# Edits to a minibinder against a Streptococcus bacteriocin immunity protein

The target was a bacteriocin immunity protein from Streptococcus.

Target sequence: MKYDEKVVDKIINFILNPEITPEERKIFIQYKEVFTQRPDRELQNIMGLAEELRQLAVSNIHIGISLSPEVGKFYKEISTVGEFERNLGRGLISFGIGGS

Starting binder sequence: MSEELLERARRLKERLVEAVERGEDVSEIKEEFLELLSEVKRKVRGGERTELRRIFREILVMLLEKGDFPDEEKYEISKEFAEFQR

Structure prediction before any mutation:
């Protein structure tokens, strides 16, 4: 729940950032709308955004560039959240079990 | 002094919301936004810009989302706003 306010604000900040690429900006514009339409699906929305940025990063390899530095940092942050949800769930006990 | 500029910013936002809802061209509103941004940069100290920054942020997000501008122009508008924030 706490991610929806922070994530949407970060998305807006990326939309407004002149230093990101047009392709990056289009993804953030798309996902601002996604978060607005379905605020109840925050984790699914975060995972979708991470997947779009991943696909863009793969496409960028073909032309010899990488995601903008701040976008790349953000991508790593949101990718970690998705992995935790898939592997461990949200419970502290799941986190505390560790290593399996 | 800054009250006049605040009212102009609020009216510009209202006009933008209406234009977007009606699917109208927003090029004139974009130009007025840039003029107002420039005027605020000249007339209002950075520490006194908090509410203007909030309104301008809302205007710019709508222009970038709904405006039918080339990517190069979107970059230039974003750059002007980033300079305004510092």
């Amino acid at each position: 729940m706490k991610y929806d306010e922070k994530v949407v604000d970060k998305i807006i900040n990326f939309i407004l950032n002149p230093e990101i690429t047009p392709e990056e900006r289009k993804i953030f514009i798309q996902y601002k709308e996604v978060f607005t339409q379905r605020p109840d699906r925050e984790l699914q929305n975060i995972m979708g955004l991470a997947e779009e940025l991943r696909q863009l990063a793969v496409s960028n390899i073909h032309i010899g560039i990488s995601l903008s530095p701040e976008v790349g940092k953000f991508y790593k942050e949101i990718s970690t959240v998705g992995e935790f949800e898939r592997n461990l769930g949200r419970g502290l006990i799941s986190f505390g079990i560790g290593g399996s | 002094m800054s009250e006049e500029l605040l009212e102009r910013a609020r009216r510009l936002k209202e006009r933008l919301v209406e234009a977007v809802e009606r699917g109208e061209d927003v090029s004139e509103i974009k130009e007025e936004f840039l003029e107002l941004l420039s005027e605020v940069k000249r007339k209002v100290r950075g520490g006194e810009r908090t509410e203007l920054r909030r309104i301008f942020r809302e205007i710019l997000v709508m222009l970038l989302e709904k405006g039918d501008f080339p990517d190069e122009e979107k970059y230039e508008i974003s750059k002007e706003f980033a300079e305004f924030q510092r």

All structures and binding outcomes described here were computed, and none was measured.

## Phenylalanine in place of Tyr75 and Ser78

This double mutant was predicted to bind far less avidly than the running best, at this stage the starting design. Both original residues, in binder helix 4, had rested against target Pro18. The mutant could not be placed reliably on the target. A bulky ring at position 78 may have crowded the Pro18 loop, but neither edit was tested alone.

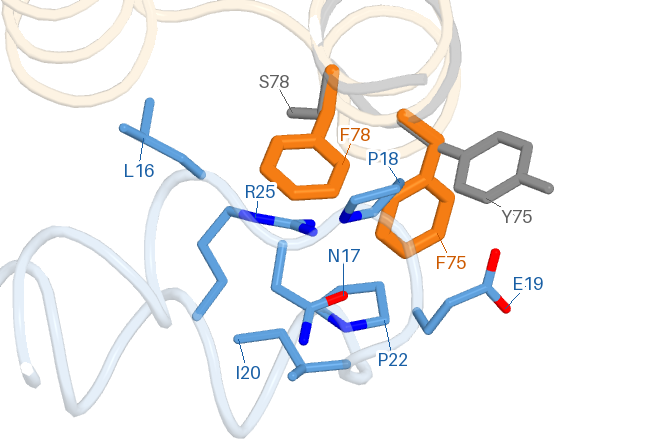
Phenylalanine in place of Tyr75 and Ser78, overlaid on the earlier pose near target Leu16, Pro18 and Arg25, with old side chains gray, new ones orange and target residues blue. Dashes in these pictures mark polar contacts in a single prediction; the text counts only contacts that most of the models share.

## Valine in place of Ile55

In predicted binding, this mutant and the running best were about tied. Neither side chain at this helix 3 position made persistent contact with the target, which probably explains why removing a methyl group mattered little.

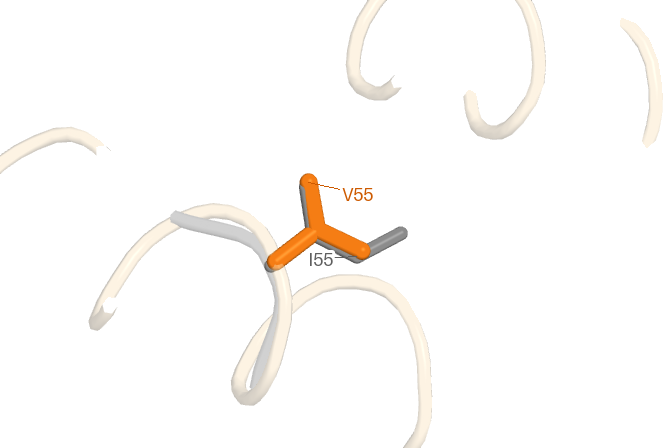
Valine in place of Ile55, with no target residue near enough to draw.

## Lysine in place of Ser78 and glycine in place of Ala82

This mutant was a much weaker predicted binder than the running best and had no dependable bound pose. Ser78 and Ala82, a turn apart on helix 4, had both touched target Pro18. Lysine introduced a long, charged chain, while glycine removed a methyl group and tends to loosen helices. Either could have been responsible.

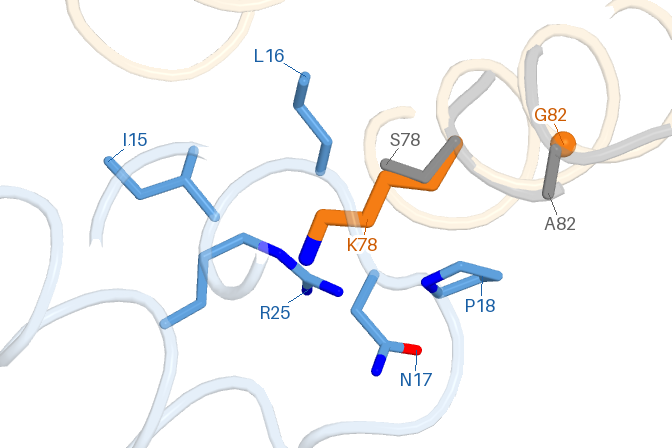
Lysine in place of Ser78 and glycine in place of Ala82, overlaid on the earlier pose near target Leu16, Pro18 and Arg25.

## Valine in place of Tyr75

With this edit, modelled binding stayed about where it was. The tyrosine had packed against target Pro18, whereas the shorter valine only grazed target Pro18 and Arg25. The aromatic ring therefore appeared to contribute little.

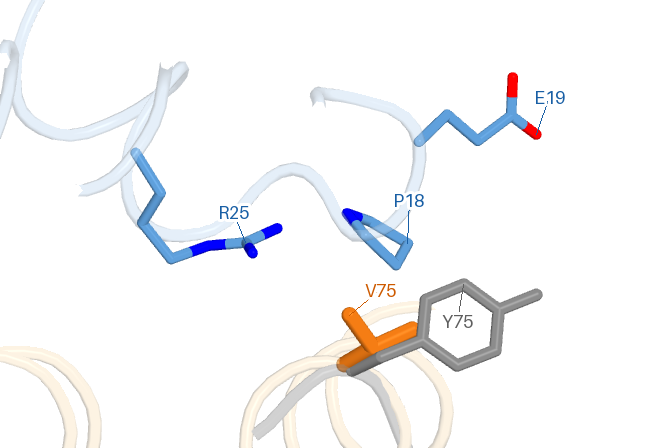
Valine in place of Tyr75, beside target Pro18, Glu19 and Arg25.

## Alanine in place of Tyr75

This edit was essentially neutral for predicted binding. Alanine kept only a marginal contact with target Pro18, supporting the inference that the interface did not depend on a large side chain here. Tyr75 was retained.

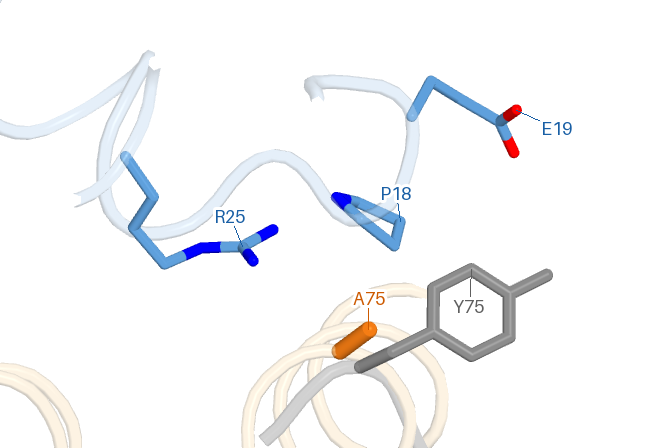
Alanine in place of Tyr75, beside target Pro18, Glu19 and Arg25.

## Aspartate in place of Leu60 and lysine in place of Ser78

According to the model, these edits sharply lowered affinity, and no reliable complex emerged. Leu60 in helix 3 had lain against target Leu16, and Ser78 against target Pro18. Both edits put charge beside nonpolar side chains, where shedding water is costly without a compensating partner. Their separate effects were not resolved.

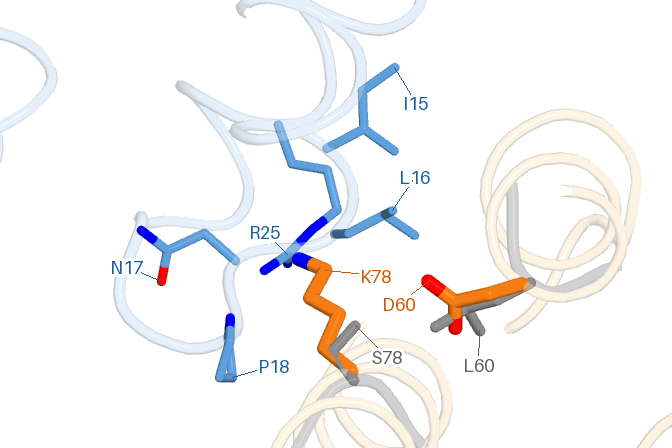
Aspartate in place of Leu60 and lysine in place of Ser78, overlaid on the earlier pose near target Ile15, Leu16 and Pro18.

## Threonine in place of Ser78

This mutant was expected to bind more avidly than the running best. Serine had touched only target Pro18, whereas threonine reached both Pro18 and Leu16, although binder Leu64 lost its own contact with Leu16. The added methyl group plausibly filled a small nonpolar space, one that may have been too tight for phenylalanine or lysine. The mutant became the running best.

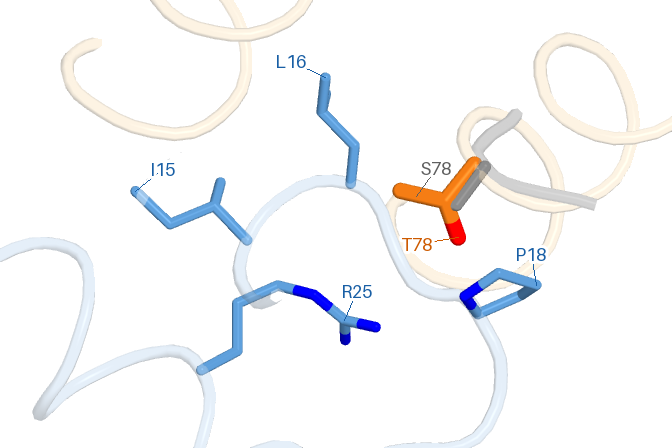
Threonine in place of Ser78, beside target Ile15, Leu16, Pro18 and Arg25.

## Aspartate in place of Val61

The predicted advantage lay heavily with the running best over this mutant, whose position on the target was uncertain. Val61 in helix 3 had packed against the target's hydrophobic patch and Lys32. Although aspartate could in principle pair with that lysine, burying a carboxylate among nonpolar side chains probably cost more than it returned.

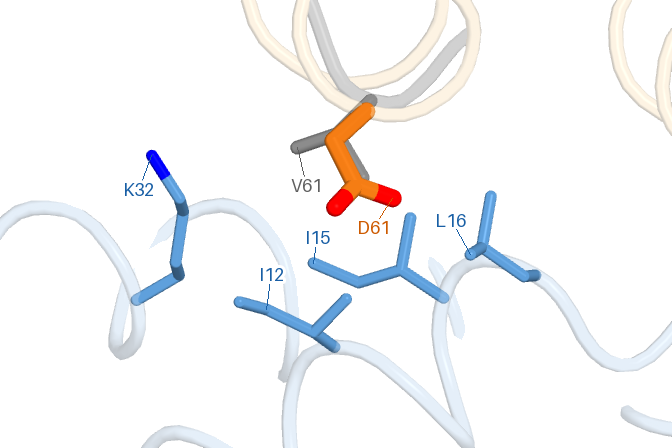
Aspartate in place of Val61, overlaid on the earlier pose near target Ile12, Ile15, Leu16 and Lys32.

## Tryptophan in place of Tyr75

This mutant was computed to be a far weaker binder than the running best. Tryptophan lay against target Pro18 just as tyrosine had, so the contacts did not explain the loss. Since valine and alanine had been tolerated, the position may have had an upper size limit.

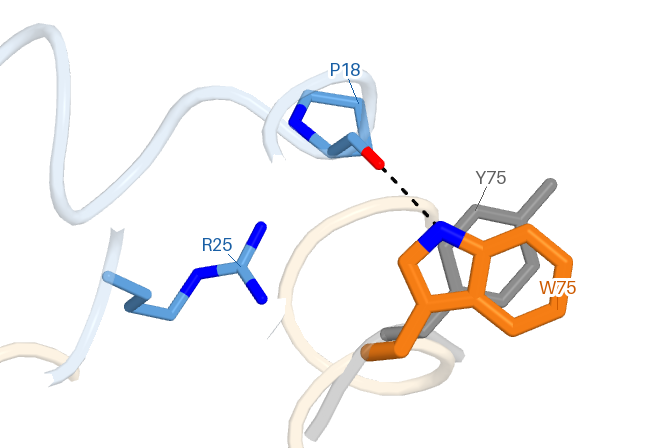
Tryptophan in place of Tyr75, beside target Pro18 and Arg25.

## Leucine in place of Arg57 and asparagine in place of Phe81

With these edits, predicted binding became much worse, and the model settled on no credible pose. Arg57 in helix 3 had formed a salt bridge with target Asp9 and a hydrogen bond with target Asn13, while packing against Ile12 and Leu16. A leucine side chain could supply neither polar interaction. In helix 4, polar asparagine replaced a ring that had also covered target Leu16. Either change could have driven the loss.

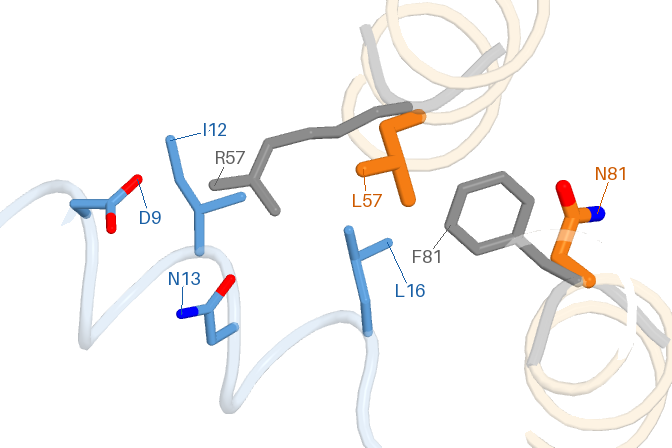
Leucine in place of Arg57 and asparagine in place of Phe81, overlaid on the earlier pose near target Asp9, Ile12, Asn13 and Leu16.

## Valine in place of Leu64

This edit was a gain for modelled binding. Both side chains at this helix 3 position touched target Ile15, so the contacts offered no direct explanation. The shorter valine may have let the surfaces fit together more easily. The mutant, now carrying Val64 and Thr78, became the running best.

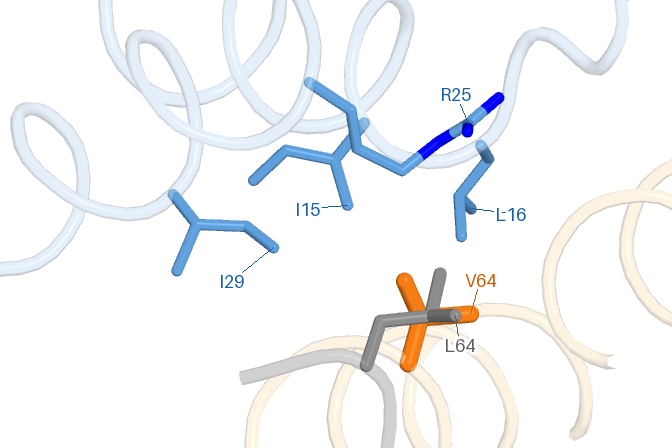
Valine in place of Leu64, beside target Ile15, Leu16, Arg25 and Ile29.

## Leucine in place of Val61 and valine in place of Lys74

Per the model, this pair of edits raised affinity. Leu61 kept valine's contacts with target Ile12, Ile15 and Lys32 and added Leu16. In helix 4, Lys74 had made no lasting contact, whereas Val74 packed against target Arg25. Elsewhere, binder Lys79 gained a salt bridge with target Glu19, binder Glu65 no longer lay close to the like-charged target Glu33, and binder Val64 lost contact with Ile15.

Fuller coverage of the hydrophobic patch and removal of a positive charge near Arg25 could each have helped, but neither edit was isolated. Both were carried into the new running best.

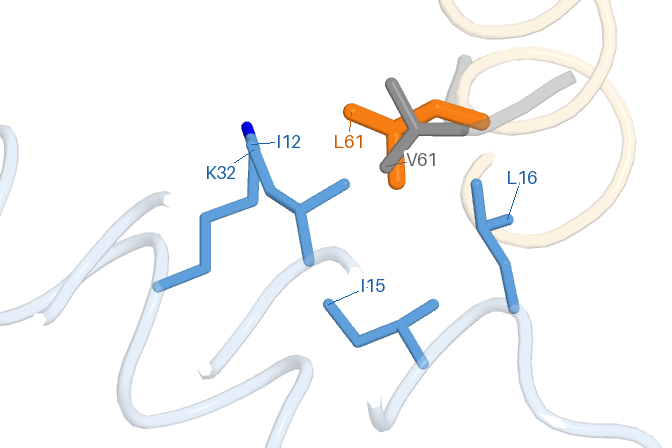
Leucine in place of Val61, beside target Ile12, Ile15, Leu16 and Lys32.

## Tyrosine in place of Arg57 and glycine in place of Ala82

This mutant was predicted to bind far less avidly than the running best. Tyr57 packed against target Ile12 and Leu16 but lost arginine's salt bridge to Asp9 and its hydrogen bonds to Asn13 and the Asp9 backbone. Gly82 gave up alanine's contact with target Pro18. Binder Val64 picked up a contact with Leu16, which evidently did not compensate. The lost polar interactions were a plausible cause, although glycine had also appeared in an earlier weakened mutant and could have shared the blame.

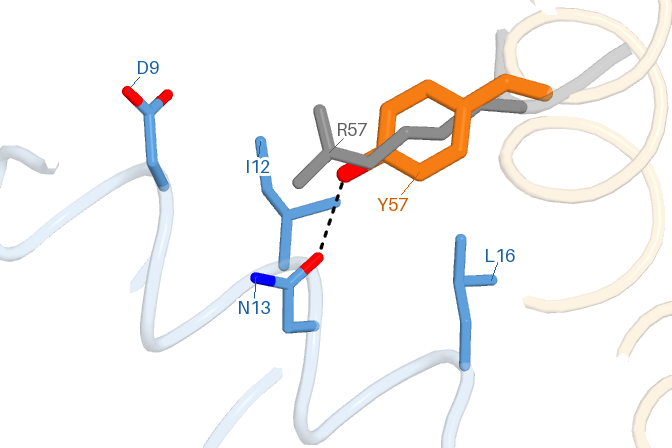
Tyrosine in place of Arg57, beside target Asp9, Ile12, Asn13 and Leu16.

## Valine in place of Leu60

This mutant roughly tied with the running best in computed binding. Valine preserved the contact with target Leu16, while binder Arg57 gained packing against Leu16 and lost its hydrogen bond to the Asp9 backbone. A smaller hydrophobic residue apparently sufficed, but Leu60 was kept.

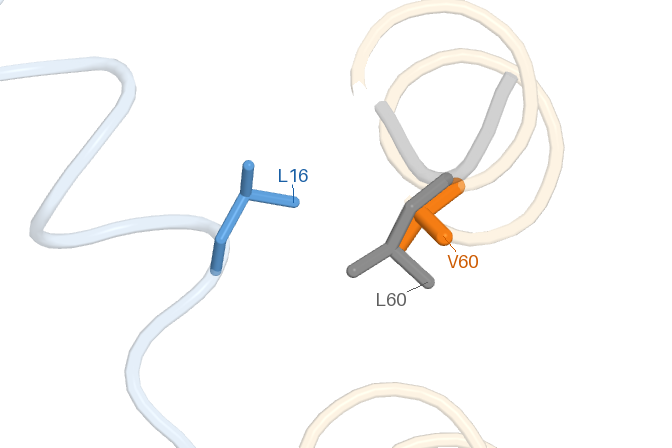
Valine in place of Leu60, beside target Leu16.

## Glutamate in place of Val17 and glutamine in place of Arg86

As a predicted binder, this mutant differed little from the running best. Position 17 lay in helix 1 and position 86 at the binder's C-terminus, and neither engaged the target consistently before or after. That probably explained why the shift toward negative charge was tolerated.

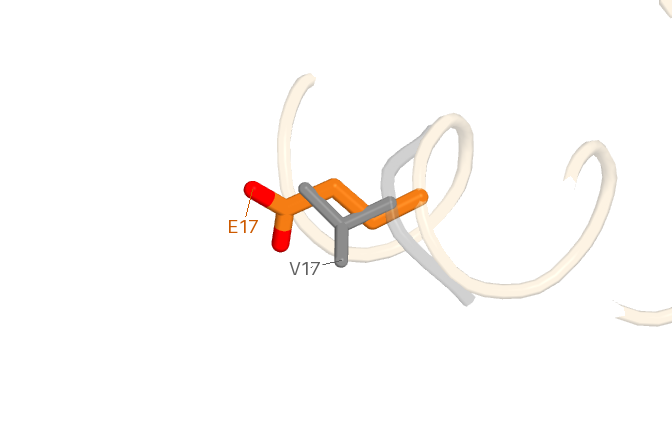
Glutamate in place of Val17, with no target residue near enough to draw.

## Arginine in place of Ala82

Modelled binding remained about the same with this edit. Arginine kept the contact with target Pro18 and added a hydrogen bond to target Asn17, but the salt bridge between binder Lys79 and target Glu19 disappeared. The two changes may have offset each other, and Ala82 was retained.

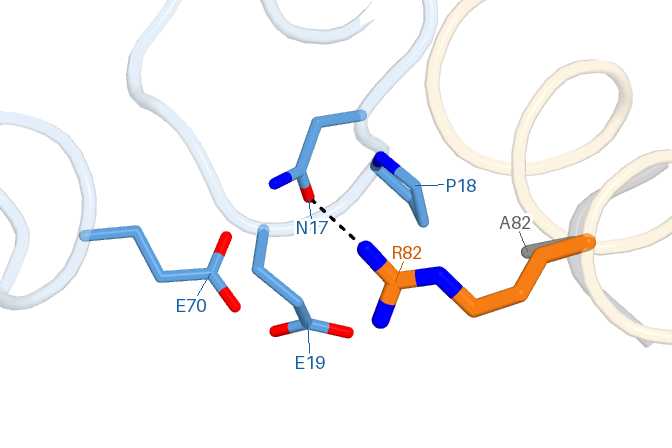
Arginine in place of Ala82, beside target Asn17, Pro18, Glu19 and Glu70.

## Alanine in place of Glu72

This edit had no appreciable effect on predicted binding and was not adopted. Although position 72 belonged to helix 4, neither glutamate nor alanine maintained contact with the target, so there was presumably little to lose.

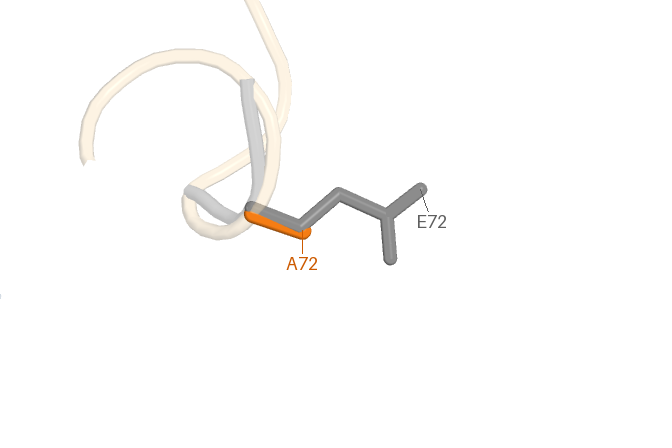
Alanine in place of Glu72, with no target residue near enough to draw.

## The final design and the target's preferences

The best design overall carried leucine in place of Val61, valine in place of Leu64 and Lys74, and threonine in place of Ser78. It was predicted to bind far better than the starting design, with a confidently modelled interface.

Final binder sequence: MSEELLERARRLKERLVEAVERGEDVSEIKEEFLELLSEVKRKVRGGERTELRRIFREILLMLVEKGDFPDEEVYEITKEFAEFQR

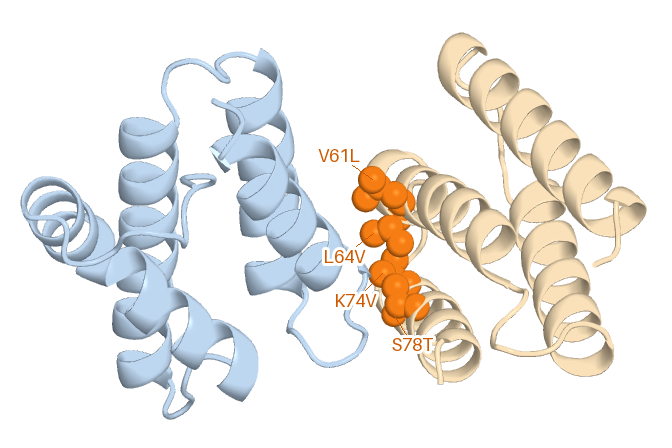
The whole final complex, with the target pale blue, the binder pale orange and side chains that differ from the start as orange spheres.

The predictions favored a nonpolar center on binder helix 3, covering target Ile12, Ile15 and Leu16. Leucine or valine served at position 60, the best design had leucine at 61, and valine was preferred to leucine at 64. Around this center, binder Arg57 engaged target Asp9 and Asn13, and binder Glu65 paired with target Lys32 while packing against Ile29.

On helix 4, the predictions favored compact threonine at position 78, against target Leu16 and Pro18. Binder Tyr75, Lys79 and Ala82 also met Pro18, with Lys79 bridging to target Glu19, while Asp71 and Val74 rested on target Pro22 and Arg25, respectively. Position 75 tolerated smaller residues, position 82 accepted arginine, and the edits at positions without target contacts (17, 55, 72 and 86) changed little.

The predictions most clearly disfavored aspartate at 61 and tryptophan at 75. On the weaker evidence of paired edits, they also argued against replacing Arg57 and against aspartate at 60, phenylalanine or lysine at 78, asparagine at 81 and glycine at 82.